# Fitting an antibody to an HNH endonuclease

This site on an HNH endonuclease poses a problem of mixed chemistry: exposed leucines sit among acidic, basic and hydrogen-bonding side chains. An antibody Fv has to cover the greasy patches while giving their polar neighbours suitable partners.

Target sequence: MKLEIELVPKTAWFTNLRSHLSKSNWDVVRKKCYAKANYKCEICGGKGTKHPVECHEIWDFGNGKITLKGLIALCPSCHEVKHIGLAGIRGRGEIALRHFMKVNGVSRQIAEQYVKEAFALYHERSKREKWELDVRYLDEYLSND

Starting Fv: VH: QVQLVQSGAEVKKPGASVKVSCKASGYTFAKHGIHWVRQAPGQGLEWIGKIRPDDGNTHFNQKFEDRATLTVDRSTSTVYMELSSLRSEDTAVYYCAKRLFLAFGYWGQGTTVTVSS VL: DIQMTQSPSSLSASVGDRVTITCRTSGNVERELAWYQQKPGKAPKLLIYNANLLGDAVPSRFSGSGSGTDYTLTISSLQPEDFATYYCQHNINYPRTFGGGTKVEIK

Predicted structure:
């Protein structure tokens, strides 16, 4: 899939870098993320109207450890798909699913099965209560100091 | 593997200068600032300043600004800290350090500088 | 400059004890706070960065917490190799400053 969904476990309280970094450091990280992508979505090449792209974390989950592996700039529509659970809560689940289908070139049946599997993995990972976080990837973004 | 290796111990008289080296390996030298921290005998840690190898940009603790000089040799991946007009209170162990995500994750072994008459 | 006040300055504890060290800052450091362990004759070793993240190969008995101006290092069950001096340090701005240290001694 060109646009993938990886849902962050409910027990992983540190998945939002913004809430764990100082405001100034988050601003450095997100602006570098945008600039590296030339302010266009790295998946679909599009951009939003008010905010061209948003910075999204790429996490690896394994062995009780959550590792930051990258940052990706996404248009608001691709970013909404990444948070399809929240989109559903906000009444935007159908819009997010249609965008997923369009970007990936897949039928509704394939998309619905993929989403079902993504939630199954989310529920399984959410059984773990304790995670170690590794964000050393951010050294690339904050190296100048 | 990141490694910082410092030059050996120095004994100096008051009024002299000392130049301590810090040779870095195991990472992209130009991309990361090198910081200097000292520790007087029986005392805590004191930040001296930092240098960015890519452009030579420096930032100093105001206490040391008039006496400390930081330079870099990119060809040898080495940073130098020079402290002039030495006083007995400059007797300390001097460390170089590299950041790991906003903290000093990598430290040199330390260089003892003794200033005595 | 941000002043870093550690407490206590020293403590005596036995193997197996829970040890808690506090670091209070004169201004909000926004979780840009680190903890170091230092043994005599050795360079400081990073234990905790960004208030609560473990450094490389740091045992899980070490943990950090706090936000704003109040931060805590906890050793859940003290081991013989944990007798050392501990320092906090902020990274929010210049100059970088360290706490005065907490010496943990065997009882």
């Amino acid at each position: 899939m060109k646009l993938e969904i990886e849902l962050v476990p409910k027990t992983a309280w540190f998945t939002n870098l913004r809430s764990h970094l100082s405001k100034s450091n988050w601003d450095v990280v997100r602006k570098k993320c945008y600039a590296k992508a030339n302010y266009k979505c790295e998946i679909c090449g599009g951009k939003g109207t008010k905010h061209p792209v948003e910075c999204h974390e790429i996490w690896d989950f394994g062995n009780g450890k959550i590792t930051l592996k990258g940052l990706i700039a996404l248009c608001p529509s691709c970013h909404e798909v990444k948070h399809i659970g929240l989109a559903g809560i906000r009444g935007r689940g159908e819009i997010a699913l249609r965008h997923f289908m369009k970007v990936n070139g897949v039928s509704r049946q394939i998309a619905e099965q993929y989403v079902k599997e993504a939630f199954a993995l989310y529920h399984e990972r959410s059984k773990r209560e304790k995670w170690e976080l590794d964000v050393r990837y951010l050294d690339e973004y904050l190296s100048n100091d | 593997q990141v490694q910082l290796v410092q030059s050996g111990a120095e004994v100096k008289k008051p009024g002299a200068s000392v130049k301590v080296s810090c040779k870095a390996s195991g990472y992209t030298f130009a991309k990361h600032g090198i910081h200097w921290v000292r520790q007087a005998p029986g005392q805590g840690l004191e930040w001296i300043g930092k240098i960015r190898p890519d452009d030579g940009n420096t930032h100093f603790n105001q206490k040391f600004e008039d006496r400390a000089t930081l330079t870099v040799d990119r060809s040898t991946s080495t940073v130098y800290m020079e402290l002039s007009s030495l006083r007995s209170e400059d007797t300390a162990v001097y460390y170089c350090a590299k950041r790991l995500f906003l903290a000093f994750g990598y430290w040199g072994q330390g260089t003892t500088v003794t200033v005595s008459s | 400059d941000i002043q870093m006040t550690q407490s206590p300055s020293s403590l005596s504890a036995s193997v197996g004890d829970r040890v808690t060290i506090t670091c209070r800052t004169s201004g909000n450091v926004e979780r840009e706070l680190a903890w170091y362990q230092q043994k005599p004759g050795k360079a400081p070793k990073l234990l905790i960065y960004n208030a609560n993240l473990l450094g490389d190969a740091v045992p899980s008995r070490f943990s950090g917490s706090g936000s704003g101006t109040d931060y805590t290092l906890t050793i859940s069950s003290l081991q013989p190799e944990d007798f050392a001096t501990y320092y906090c340090q902020h990274n929010i701005n210049y100059p970088r400053t360290f706490g005065g240290g907490t010496k943990v001694e065997i009882k």

All structures and outcomes here come from computer modelling, with no experimental check. Numbering is sequential along each chain. Antibody residues are marked heavy or light, and unmarked ones belong to the target. Each mutant is compared with the baseline, the best design so far.

## The rim and the charged contacts

Light L54, in CDR-L2, has no steady hold on the target. What does L to R at position 54 do?

Prediction: A gain, and the mutant becomes the baseline. The arginine forms a salt bridge with E132, which probably outweighs repulsion from nearby K130.

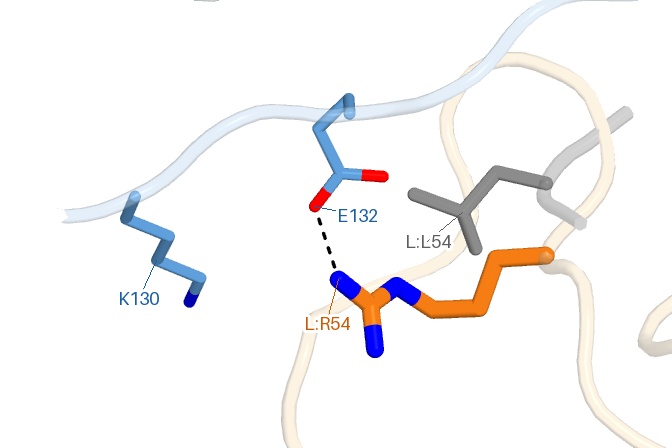
Light L to R at position 54 near K130 and E132, with the old side chain gray, the new one orange and target residues blue. Only one of the repeated predictions is pictured each time, with dashes for its possible hydrogen bonds; a bond that most other predictions lack is treated as absent in the text.

Heavy G33 grazes D145, light E30 lies against S22 and hydrogen-bonds to the K23 backbone, and light L53 rests on L133. What follows from G to K at heavy position 33, E to Y at light position 30 and L to V at light position 53?

Prediction: A large loss. The model cannot place the antibody reliably, so contacts offer no explanation and no single mutation can be blamed.

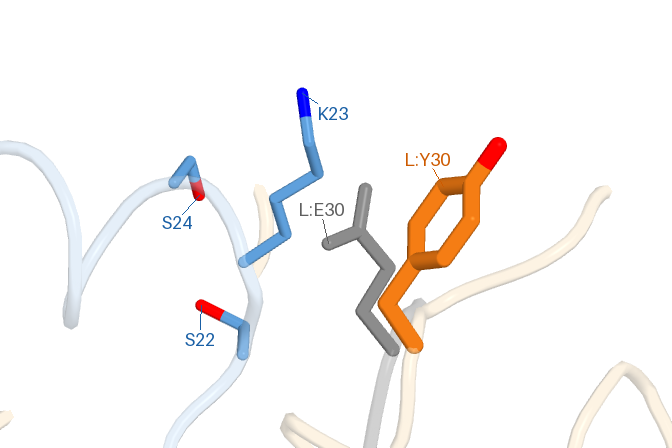
Light E to Y at position 30, overlaid on the baseline pose beside S22, K23 and S24.

Heavy R99, in CDR-H3, pairs with D139, hydrogen-bonds to the L142 backbone and lies against D145. How does R to L at position 99 fare?

Prediction: The loss is large. Leucine only leans on S143. Although heavy K98 picks up D139, this acidic stretch seems to need a positive charge at position 99 itself.

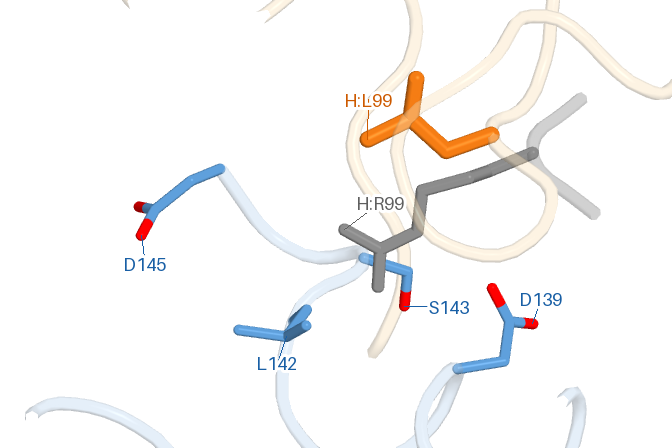
Heavy R to L at position 99, with D139, L142, S143 and D145.

In the light chain, E32 hydrogen-bonds to S22 and N25, framework Y49 touches V135, and Y94 hydrogen-bonds to D145. What about E to S at position 32, Y to W at position 49 and Y to R at position 94 together?

Prediction: A loss overall. The tryptophan stays on V135 and the arginine pairs with D145, but the serine bonds only to S22, and light R54 lets go of E132. The mutations' separate effects are unresolved.

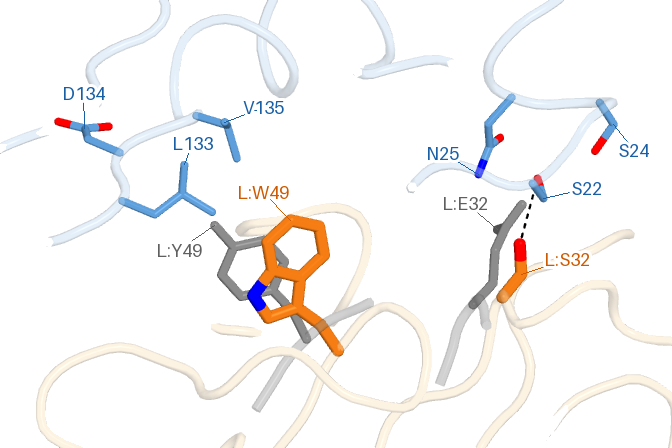
Light E to S at position 32 and Y to W at position 49, with S22, N25 and V135.

Light E32, in CDR-L1, still bonds to S22 and N25. What happens with E to D at position 32 alone?

Prediction: This is a gain and is carried forward. Aspartate keeps only the N25 bond, while heavy K50 reaches the N144 backbone. The shorter acid may hold its partner with less strain.

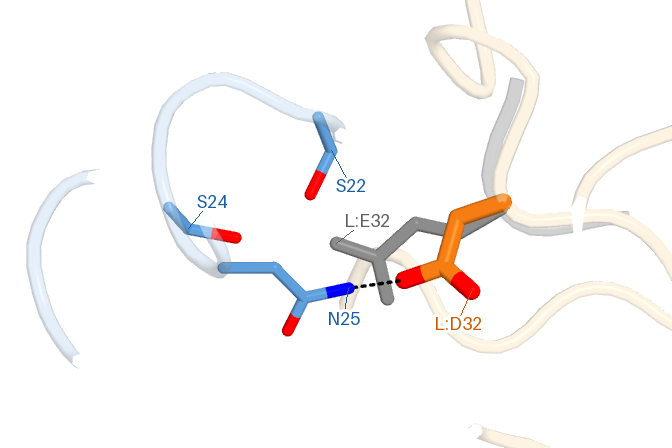
Light E to D at position 32, with S22, S24 and N25.

## The CDR-H3 loop

Heavy L102 nestles against L142. What is the effect of L to Y at position 102?

Prediction: A large loss. Tyrosine touches both L21 and L142, and heavy K50 loses its bond to N144. The added contact does not explain the drop, though the bulky, polar-tipped ring may suit this patch poorly.

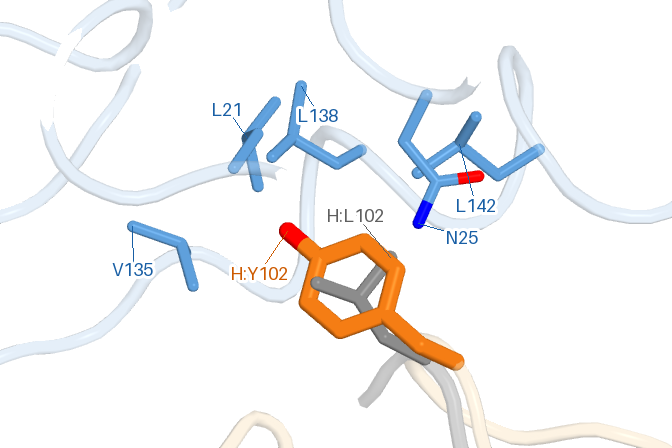
Heavy L to Y at position 102, with L21, N25, V135, L138 and L142.

Heavy F101 lies against R136, and its backbone hydrogen-bonds to D139. What comes of F to K at position 101?

Prediction: The result is a loss. Lysine keeps the backbone bond and pairs with D134, but its charge sits close to R136, a likely source of repulsion.

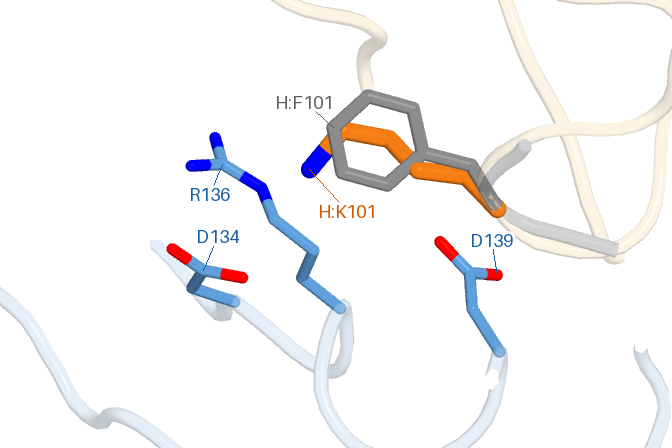
Heavy F to K at position 101, with D134, R136 and D139.

Starting again from heavy F101 against R136, how does F to H at position 101 compare?

Prediction: Essentially no change, so phenylalanine stays. Histidine preserves the R136 contact and the backbone bond to D139, suggesting that one mostly uncharged ring can stand in for another.

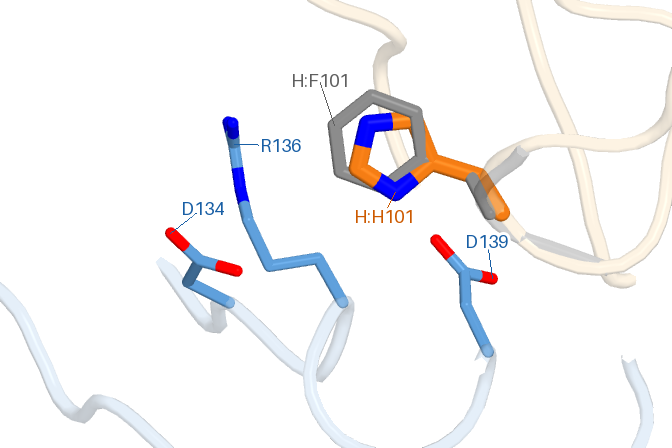
Heavy F to H at position 101, with D134, R136 and D139.

What if the ring that heavy F101 rests on R136 is removed, with F to V at position 101?

Prediction: A gain, giving a new baseline. Valine contacts R136, L138 and D139 and retains the backbone bond. A compact, branched side chain probably lets the loop settle more closely against this helix.

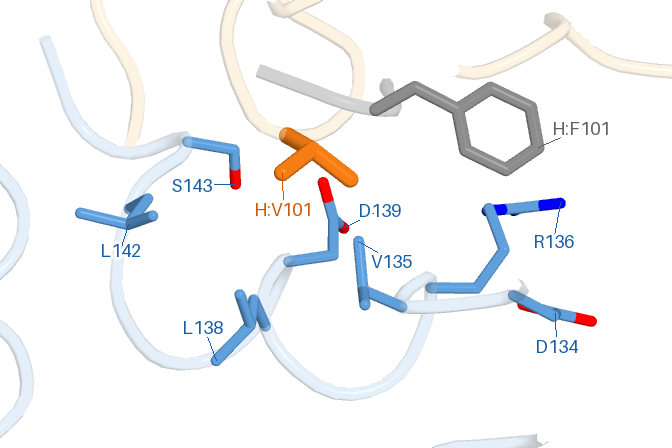
Heavy F to V at position 101, with R136, L138, D139 and their neighbours.

Heavy R99 now pairs with D145, touches S143 and bonds to the L142 backbone. What does R to K at position 99 bring?

Prediction: Neither gain nor loss, and arginine remains. Lysine keeps just the D145 salt bridge. Taken with the leucine mutant, this suggests that charge matters more here than arginine's shape.

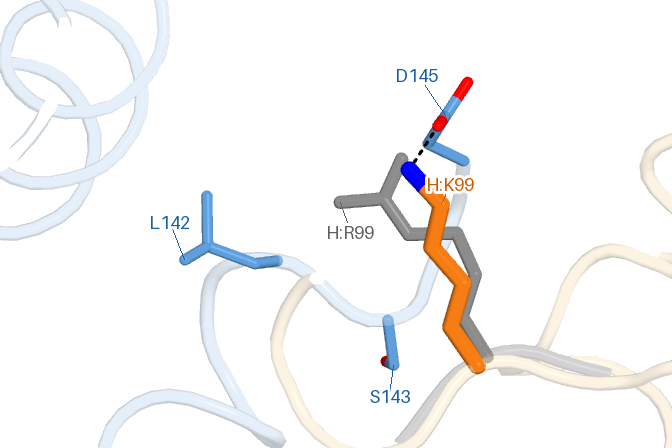
Heavy R to K at position 99, with L142, S143 and D145.

## Across the heavy and light chains

Heavy H32 hydrogen-bonds to S143, heavy L100 touches R136, and light N52 hydrogen-bonds to H20. What results from H to Y at heavy position 32, L to F at heavy position 100 and N to D at light position 52?

Prediction: Together they give a gain, and all three join the baseline. The tyrosine bonds to D139, the phenylalanine lies against R136, and the aspartate keeps the H20 bond. Heavy R99 also switches from D145 to D139. Better pairing around D139 may help, but no mutation can be credited individually.

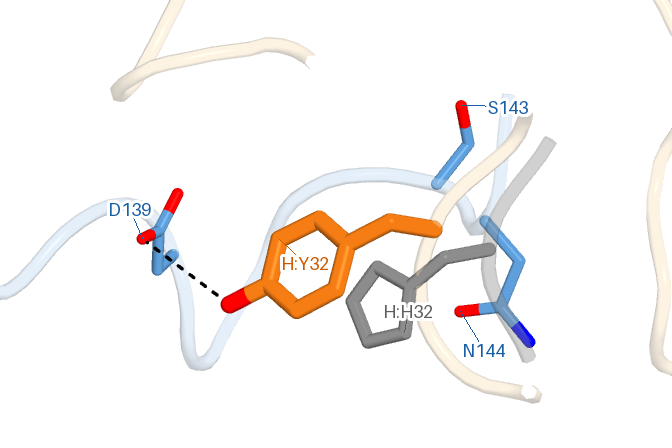
Heavy H to Y at position 32, with D139, S143 and N144.

Light Y49 now only brushes V135. What does Y to F at position 49 change?

Prediction: Little changes, and tyrosine is retained. Phenylalanine sits against V135, so the hydroxyl appears dispensable.

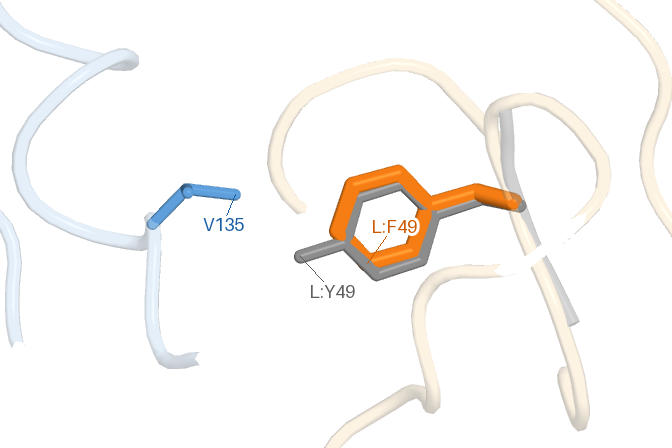
Light Y to F at position 49, beside V135.

Light D32 hydrogen-bonds to N25. How does D to L at position 32 turn out?

Prediction: It brings a large loss. Leucine scarcely reaches S22 or N25, and bonds from light E30, light D52 and heavy Y32 also disappear. A side chain that cannot accept the N25 hydrogen bond seems to unsettle the wider interface.

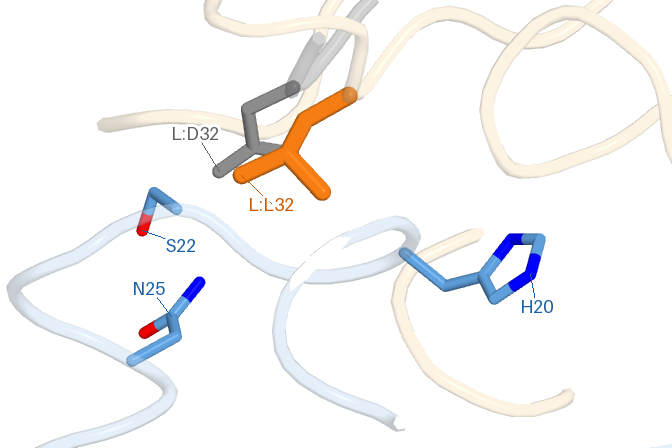
Light D to L at position 32, with H20, S22 and N25.

Light L53 rests on L133. What happens with L to D at position 53?

Prediction: The mutant is about level with the baseline and is not adopted. Aspartate bonds to H20, as does light N50, while light D52 releases it. The new polar contacts may offset the lost packing.

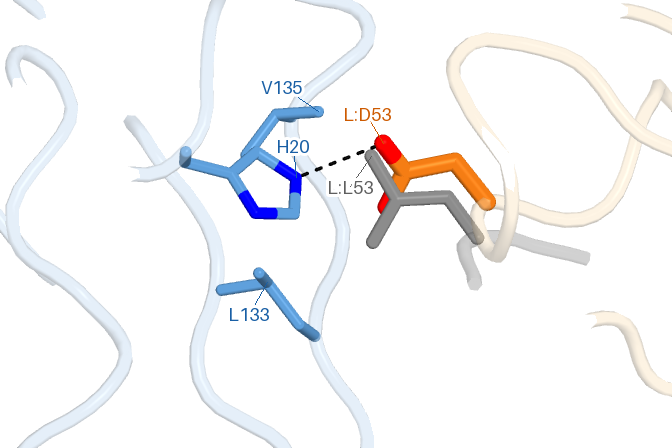
Light L to D at position 53, with H20, L133 and V135.

Heavy L102 sits against L142, while light Y49 and light R54 only skim V135 and E132, respectively. What follows from L to E at heavy position 102, Y to S at light position 49 and R to N at light position 54?

Prediction: A large loss, with no dependable placement of the antibody. Putting a charge against L142 is a plausible cause, but the mutations are not tested separately.

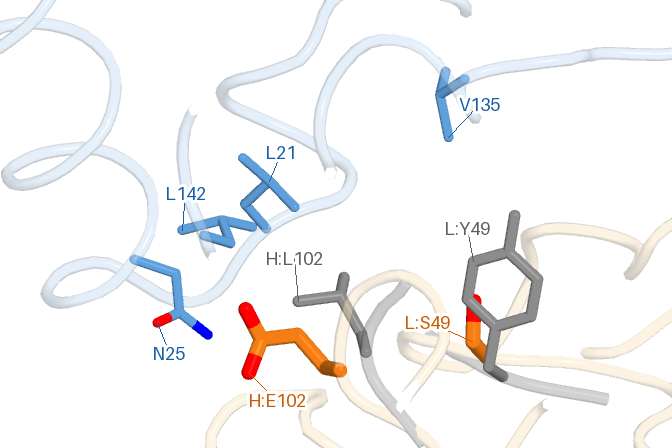
Heavy L to E at position 102 and light Y to S at position 49, with L21, N25, V135 and L142.

Light D56 forms a salt bridge with R136. What is the effect of D to L at position 56?

Prediction: No appreciable change, so aspartate stays. Leucine hardly contacts R136, implying that this salt bridge adds little, perhaps because water competes for it.

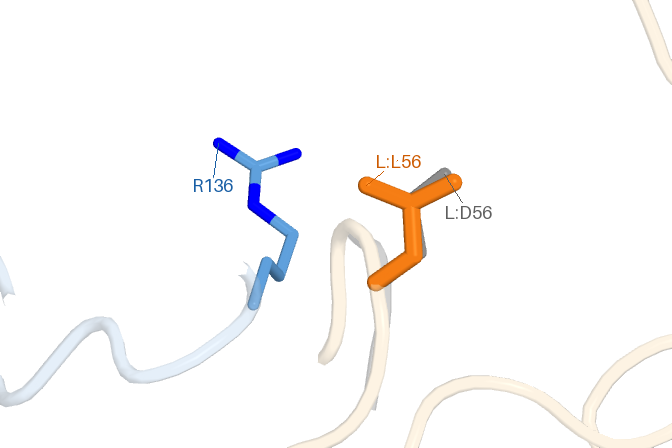
Light D to L at position 56, beside R136.

## What this target wants

The best design carries heavy Y32, F100 and V101 with light D32, D52 and R54. It shows a large predicted gain over the start, and its interface is modelled with confidence.

Its sequences: VH: QVQLVQSGAEVKKPGASVKVSCKASGYTFAKYGIHWVRQAPGQGLEWIGKIRPDDGNTHFNQKFEDRATLTVDRSTSTVYMELSSLRSEDTAVYYCAKRFVLAFGYWGQGTTVTVSS VL: DIQMTQSPSSLSASVGDRVTITCRTSGNVERDLAWYQQKPGKAPKLLIYNADLRGDAVPSRFSGSGSGTDYTLTISSLQPEDFATYYCQHNINYPRTFGGGTKVEIK

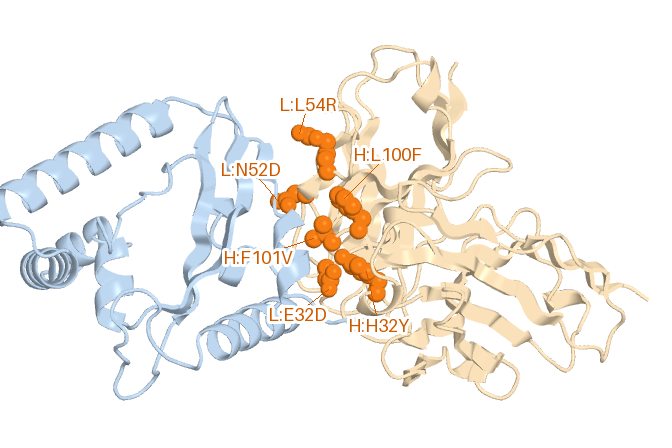
The final complex, with the target pale blue, the antibody pale orange and side chains that differ from the start as orange spheres.

The predictions favor an interface built around CDR-H3: a positive charge at heavy 99 for D139 or D145, a compact valine at heavy 101 against R136, and leucine at heavy 102 against L142. They also favor a short acid at light 32 for N25. Heavy Y32, heavy F100 and light D52 are supported only as a set. Arginine at light 54 helps when introduced, though its E132 bridge fades later, and light 49, 53 and 56 each tolerate the single mutation tried.

The modelled results argue against leucine at heavy 99 or light 32, tyrosine at heavy 102, and a positive charge at heavy 101. An extra contact or salt bridge alone does not ensure a predicted gain, because the side chain also has to suit its neighbours.